# Fitting a nanobody to the helices of MhqR

How do you grip a surface where small alanines lie among charged and polar side chains? Covering nonpolar atoms releases water, but covering a charge is costly unless it finds a partner. That is the problem at this mostly helical site on MhqR, an HTH-type transcriptional regulator from Roseovarius. Every structure and binding outcome here is a computational prediction, and none comes from an assay.

Target sequence: MSRTPQNLSAWQVLSRTHRRLQSHLDSALKAEGLPPLDVLDALAALDAGTDGQTAKSLEGRLMLPQYGVSRLLDRMEKDGLIRRVADASDKRLKHVHLTETGRATLAAMVQTRDAALDAFLAPRAKPGQLDRITDLLSLLDQDLSEPTSG

Starting nanobody: QVQLQESGGGLVQAGGSLRLSCAASGQTSGIRHMGWFRQAPGKEREFVALINGASGRTYYADSVQGRFTISRDNAETTVYLQMNSLKPEDTAVYYCAALALNPERPGSIEAYWGQGTQVTVSS

Computed backbone of the complex, before any changes:
């Protein structure tokens, strides 16, 4: 039969755990004077990407609405973490580049996030449990990221 | 507000070692992280190693893991980069960086950079 109670419980635990862990990691970053995780995600995407990153390409990579990406990039540019430069052939396109300050900030954020994750997870979860969670969530994520097929 | 002075660069043959030093002066009490970045000709500045001032926890780029070691003195005002098993691709200008709390923007951090020291690894 019906698996609705089990499915609902799994969703509720996943949703609550995600919010709590995200808040925990944001607090660790804030304690170091560092920006929150959404800035880390944007810096990491820019660091991993090739030339020609734009606000539009970042919308898909960050899974944020257009306004959310625009506001995030405005804040990051104000803080000196990125620089936006208009495309030579299409002035409506702006290329986003990391500054040297952005690269240094990213390095510190990654170290801080990884240290906070290690400190939280090591006493609470065994590596095998983390592997099983990763496997399941990766399968679900793949299915949800696929476009609707005809 | 923070001044950084690198030293220890030079020419070395592949497989050799160098030790870089970076001394911080000025308003050093706000420094949270210190580390090293490098820039080869025609390339973007890239992360090499970082050390947390409070915990001493270190973090390395994959390309240098196991070959380079970042450390600090007891006063936490000087950091070192011990570079072993050097390769020609390690050739770059190495920049010291410090990330310090900005007293004028609480909850914000600023990056300070040294002038850089050249490391050249010949094959």

Numbering is sequential along each chain and follows no antibody scheme. Target residues are labelled as such, and all others belong to the nanobody's framework or binding loops (CDRs). Each round builds on the best design so far and is compared with it.

## Round 1: R32Y

Q: In CDR1, R32 forms a salt bridge with target E32 and hydrogen-bonds to the backbone of target A31. Suppose someone claims that R32Y makes a better binder. Do you agree?

A: Disagree; it is predicted to bind far worse. No reliable pose emerges, perhaps because tyrosine cannot replace the positive charge. R32 stays.

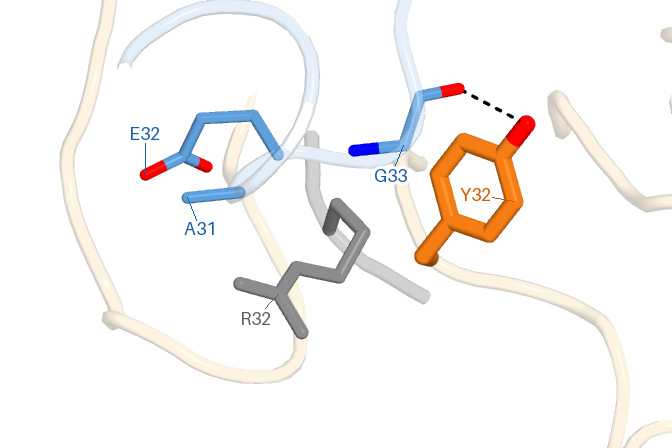
R32Y near target A31, E32 and G33, with the old side chain gray, the new one orange and target residues blue. These views use one predicted model apiece and draw its polar contacts as dashes; a bond that most other predictions lack is treated as absent in the text.

## Round 2: R32S

Q: What happens to binding when R32S puts a small hydroxyl side chain in place of the arginine holding target A31 and E32?

A: Predicted binding deteriorates sharply, and the nanobody's placement becomes uncertain. Serine can hydrogen-bond, but probably lacks the necessary reach and charge.

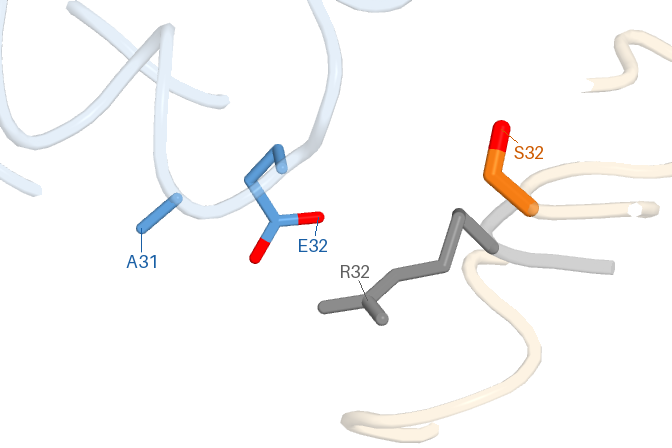
R32S beside target A31 and E32.

## Round 3: R32G

Q: R32G removes the side chain that reaches target A31 and E32. Is that bad news for binding?

A: Yes, modelled binding suffers greatly, with no dependable pose. Three very different neutral replacements fare alike, which suggests that arginine's charged tip matters.

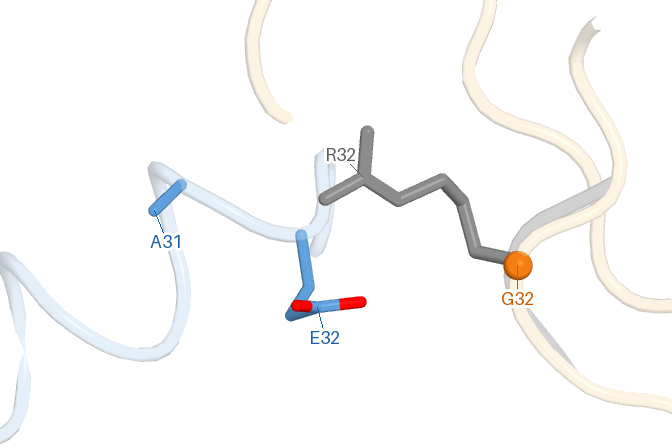
R32G overlaid on the earlier pose, with target A31 and E32.

## Round 4: R57D, G107N and I109L

Q: In CDR2, R57 rests against target Q111 and A115 and pairs with target D118. In CDR3, G107 grazes target G33, while I109 shares a backbone hydrogen bond with that target glycine and touches target L34. How do R57D, G107N and I109L affect the thermodynamic favorability of binding?

A: It is predicted to go up, and all three carry forward. D57 makes a backbone hydrogen bond with target Q111, N107 brushes the target loop, and L109 lies against target G33 and L34. S108 now supplies the backbone bond to target G33. CDR3 may sit better, but no single substitution can take the credit.

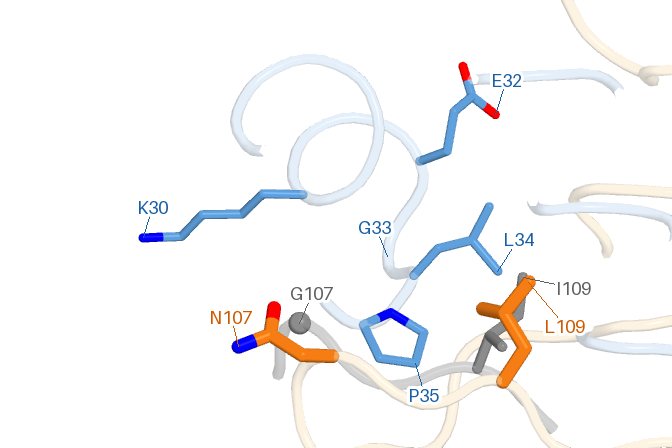
I109L and G107N with target K30, G33, L34 and P35.

## Round 5: N52Y, L99F and S108N

Q: N52 in CDR2 hydrogen-bonds to target E32, L99 in CDR3 covers target A104, and S108 contacts target G33 and D79. What is the verdict on N52Y, L99F and S108N?

A: Unfavorable: much weaker predicted binding, so none is kept. The complex has no trustworthy arrangement. All three side chains grow, making crowding a plausible cause.

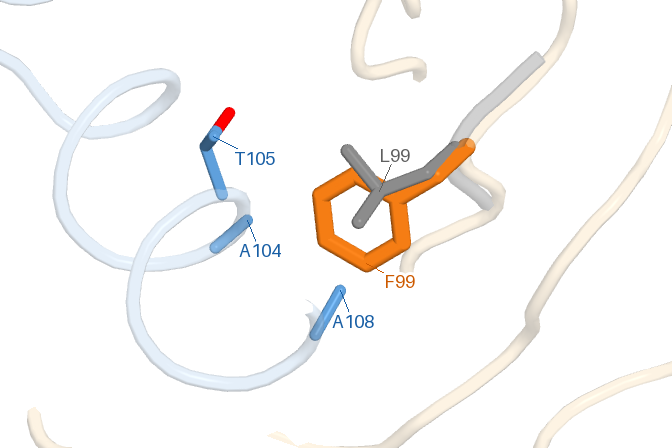
L99F overlaid on the earlier pose, with target A104, T105 and A108.

## Round 6: R105Q and L109F

Q: R105 in CDR3 touches target D79 and hydrogen-bonds to its backbone, while L109 covers target G33 and L34. Would you agree that R105Q with L109F binds better?

A: Disagree; computed binding is far worse, and both are dropped. Q105 finds no lasting contact, F109 keeps only target L34, and S108 leaves target D79. Together they seem to loosen CDR3's hold.

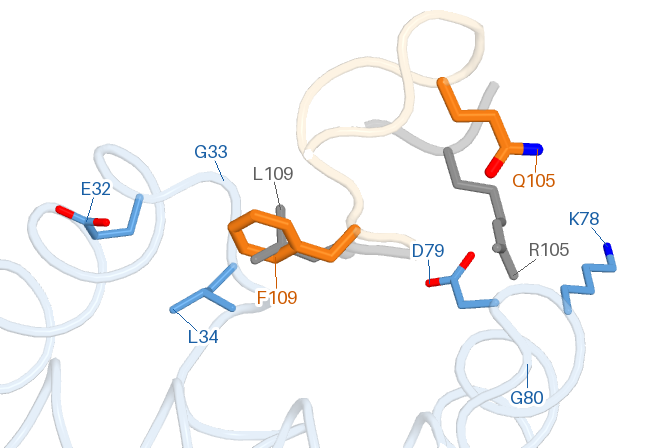
L109F and R105Q with target G33, L34, K78 and D79.

## Round 7: H33F

Q: H33 in CDR1 sits against target A108 and hydrogen-bonds to target Q111. What happens to binding with H33F?

A: Binding is expected to improve, and F33 joins the best design so far. Its ring meets target E32, L34 and A108. Broader packing in this partly nonpolar spot apparently outweighs the lost hydrogen bond.

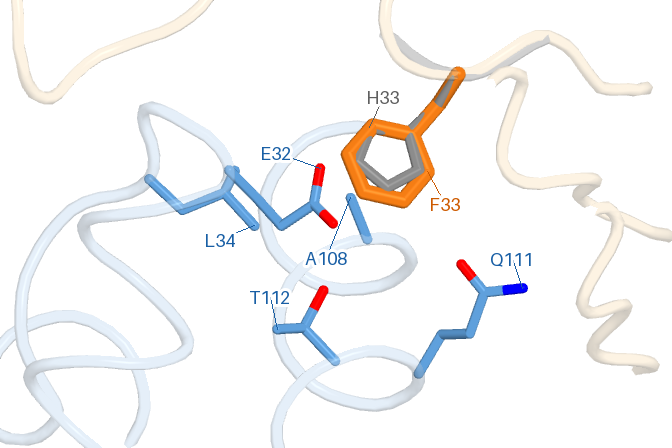
H33F among target E32, L34, A108 and Q111.

## Round 8: F33M and S108K

Q: F33 spans target E32, L34 and A108, while S108 bonds to target G33 and touches target D79. Frankly, are F33M and S108K bad news?

A: Yes, predicted binding suffers, so neither stays. K108 gains a salt bridge and a hydrogen bond with target D79, and L109 takes over the bond to target G33. However, M33 misses target L34, and N52 and R105 lose hydrogen bonds. The new charge pair seemingly cannot repay those losses.

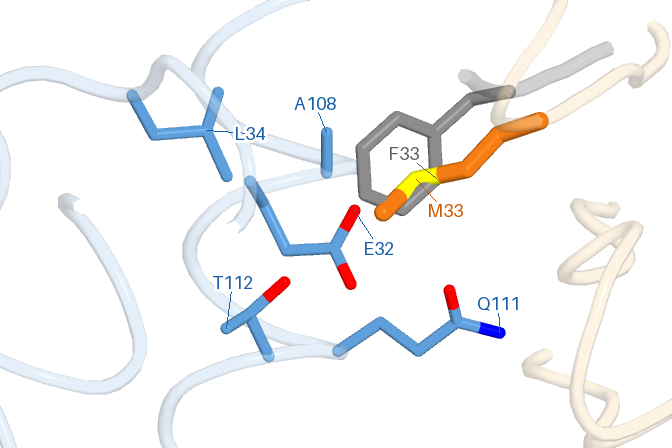
F33M with target E32, L34 and A108.

## Round 9: F33Y, D57Y and N107G

Q: F33 covers target E32, L34 and A108, D57 skims target Q111 and A115, and N107 brushes the loop around target G33. How do F33Y, D57Y and N107G affect the favorability of binding?

A: It goes down in the prediction, and the set is discarded. Y33 adds a hydrogen bond to target T112, Y57 settles against target Q111 and A115, and G107 grazes only target G33. N52 loses its bond to target E32, which may contribute, but the mixed gains and losses offer no clear explanation.

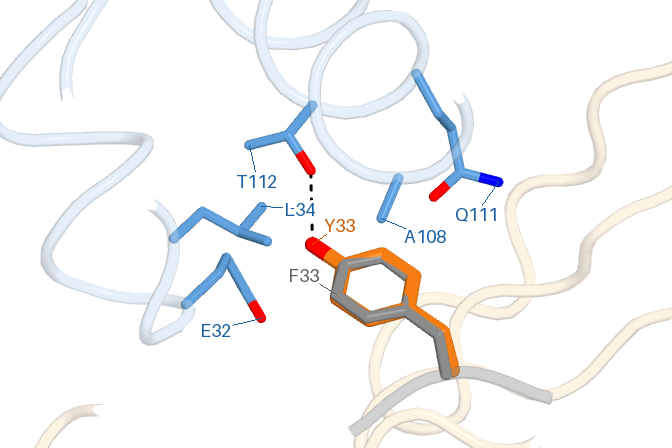
F33Y with target E32, L34, A108, Q111 and T112.

## Round 10: N52T and S108G

Q: N52 hydrogen-bonds to target E32, and S108 contacts target G33 and D79. What is the verdict on N52T with S108G?

A: Unfavorable: far weaker modelled binding and no convincing pose, so both are rejected. Threonine may not reach the glutamate, and glycine may make CDR3 too flexible. Either could be responsible.

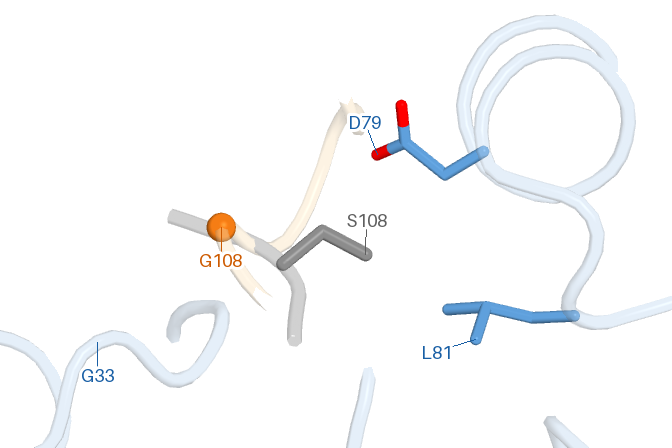
S108G overlaid on the earlier pose, with target G33, D79 and L81.

## Round 11: Y59F and L109R

Q: Y59 in CDR2 lies across target A107, V110 and Q111, and L109 meets target G33 and L34. The claim is that Y59F with L109R improves binding. Agree or disagree?

A: Disagree; predicted binding is much worse, and neither is retained. R109 hydrogen-bonds to target G33 and pairs with target D79, but leaves target L34. F59 loses target A107, and framework residues F37, E44 and R45 lose some packing. The local gains may come at the cost of the overall fit.

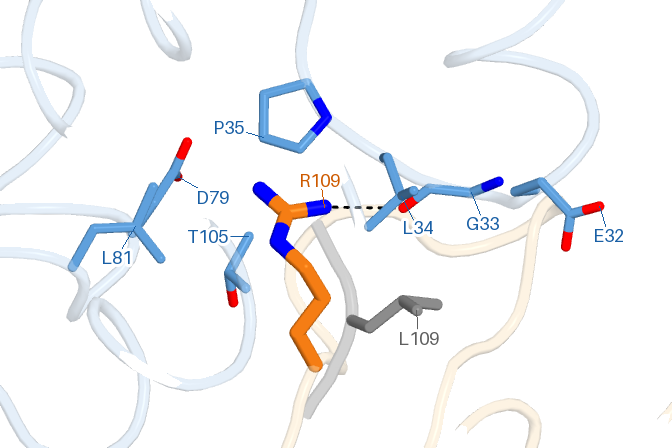
L109R with target G33, L34, P35 and D79.

## Round 12: S108T

Q: S108 bonds backbone to backbone with target G33 and leans on target D79. What happens to binding with S108T?

A: Computed binding stays about level, so serine remains. T108 keeps both contacts, and L50 gains contact with target Q111. A backbone bond can presumably tolerate an extra methyl group nearby.

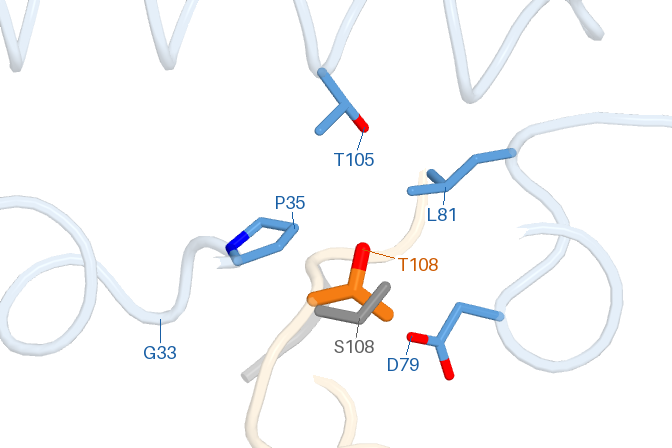
S108T with target G33, P35 and D79.

## Round 13: L50I and A111V

Q: L50 in CDR2 covers target A107 and A108, and A111 in CDR3 touches target T101. Are L50I and A111V bad news for binding?

A: No, good news: predicted binding rises, and both carry forward. I50 keeps the same partners, while V111 reaches target A104 as well. N52 gains a hydrogen bond to target Q111, although R105 lets go of target D79. These beta-branched side chains may fit the helix more snugly, but their contributions cannot be separated.

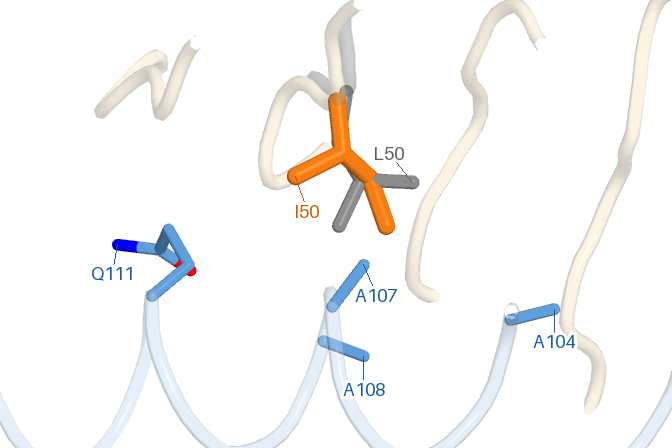
L50I with target A104, A107, A108 and Q111.

## Round 14: F33T and I50L

Q: F33 contacts target E32, L34 and A108, and I50 rests on target A107 and A108. How do F33T and I50L affect thermodynamic favorability?

A: It is predicted to fall steeply, leaving no reliable pose, and both are dropped. Leucine at 50 is compatible with binding in earlier models, so losing the ring at 33 is the likelier cause.

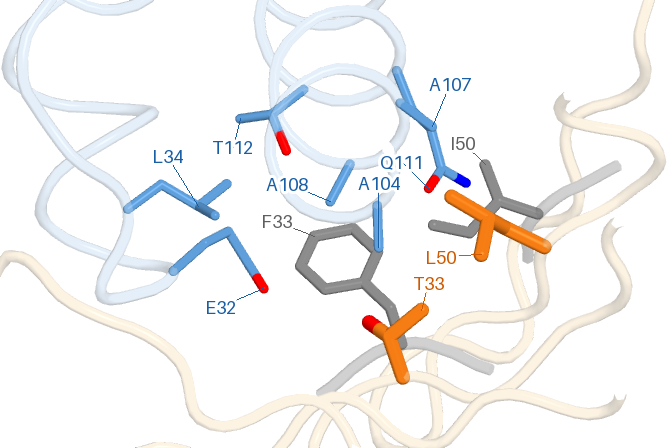
I50L and F33T with target E32, L34, A107 and A108.

## Round 15: D57R

Q: D57 makes only glancing contact with target Q111 and A115. What is the verdict on restoring arginine with D57R?

A: Indifferent: no real change in predicted binding, so D57 stays. R57 touches target A115 and regains the salt bridge with target D118. The cost of pulling those charges from water may cancel the benefit.

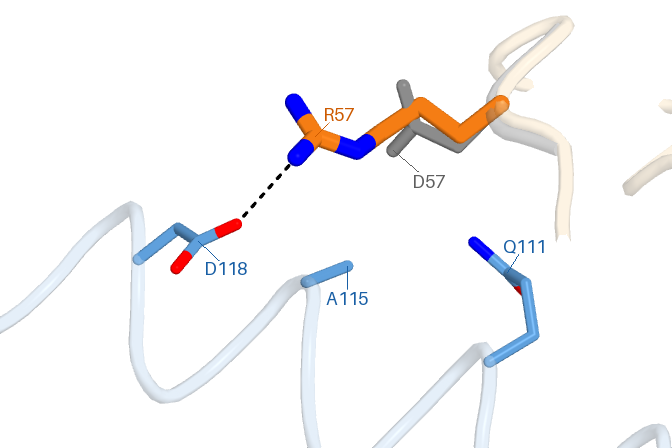
D57R with target Q111, A115 and D118.

## Round 16: F33Y, N107G and S108T

Q: F33 covers target E32, L34 and A108, N107 skims the target loop, and S108 bonds to target G33. Do you agree that F33Y, N107G and S108T make a better binder?

A: Disagree; modelled binding is about equal, and the best design so far stands. Y33 adds a hydrogen bond to target T112, G107 remains peripheral, and T108 adds contact with target D79. The ring and backbone bond both survive, probably explaining the tie.

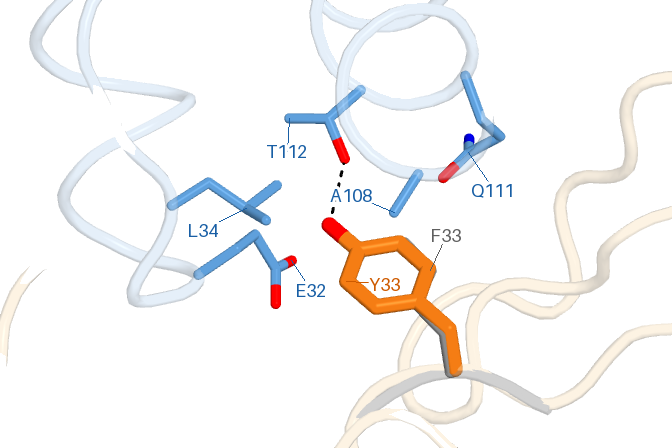
F33Y beside target E32, L34, A108 and T112.

## Round 17: F33L, Y59N and N107D

Q: F33 meets target E32, L34 and A108, Y59 covers target A107, V110 and Q111, and N107 grazes the target loop. What happens with F33L, Y59N and N107D?

A: Binding is expected to deteriorate severely, so none is adopted. With the pose uncertain, the cause is too, but removing two aromatic rings probably sacrifices considerable packing.

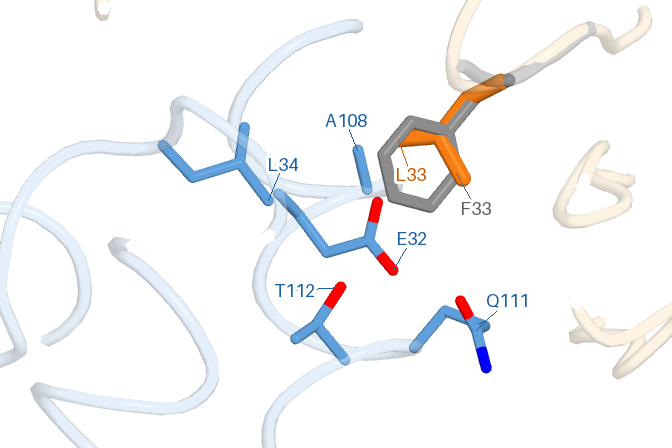
F33L overlaid on the earlier pose, with target E32, L34 and A108.

## Round 18: F33Y

Q: F33Y alone adds a hydroxyl to the ring lying against target E32, L34 and A108. Is that bad news?

A: No, the predicted effect is neutral, and F33 stays. Y33 keeps those contacts and hydrogen-bonds to target T112, perhaps merely replacing a bond to water. Together with round 16, this hints that D57Y contributes to the decline in round 9, although the backgrounds differ.

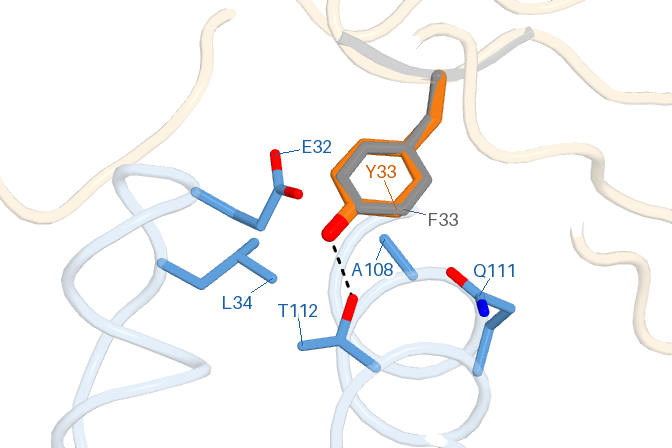
F33Y among target E32, L34, A108, Q111 and T112.

## What this target wants from a binder

The best design overall carries H33F, L50I, R57D, G107N, I109L and A111V. It is predicted to bind far better than the starting nanobody, with a confidently modelled interface.

Final sequence: QVQLQESGGGLVQAGGSLRLSCAASGQTSGIRFMGWFRQAPGKEREFVAIINGASGDTYYADSVQGRFTISRDNAETTVYLQMNSLKPEDTAVYYCAALALNPERPNSLEVYWGQGTQVTVSS

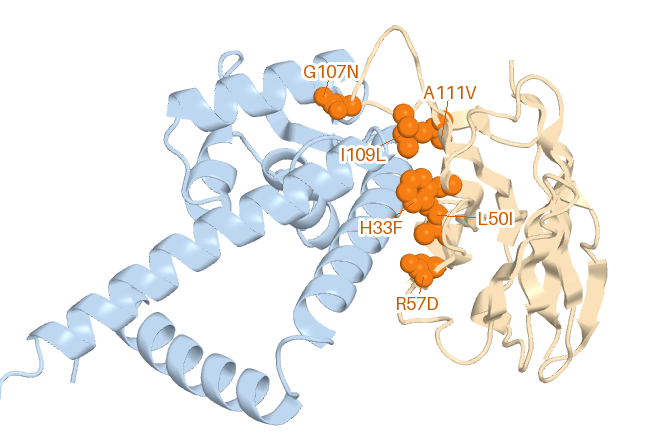
The final complex, with the target pale blue, the nanobody pale orange and side chains that differ from the start as orange spheres.

The predictions favor arginine at 32 to pair with target E32, and an aromatic ring at 33, either phenylalanine or tyrosine, over target L34 and A108. These preferences have the clearest support, because single substitutions isolate them.

Grouped substitutions suggest branched aliphatic side chains at 50, 109 and 111, asparagine at 52 for hydrogen bonding, and tyrosine at 59 against the helix. Serine or threonine at 108 preserves the backbone bond to target G33. Position 57 accepts aspartate or arginine, and 107 appears to tolerate glycine as well as asparagine.

F37, F47, L99 and W113 cover target A104 and A107 between them, while E44 and R45 pair with target R103 and E100, respectively. None of these nanobody positions is tested alone.

The predictions argue against removing the charge at 32 or the ring at 33 and, less certainly, against bulkier residues at 109. They favor close packing that preserves the existing polar contacts, since an extra salt bridge or hydrogen bond does not by itself promise stronger predicted binding.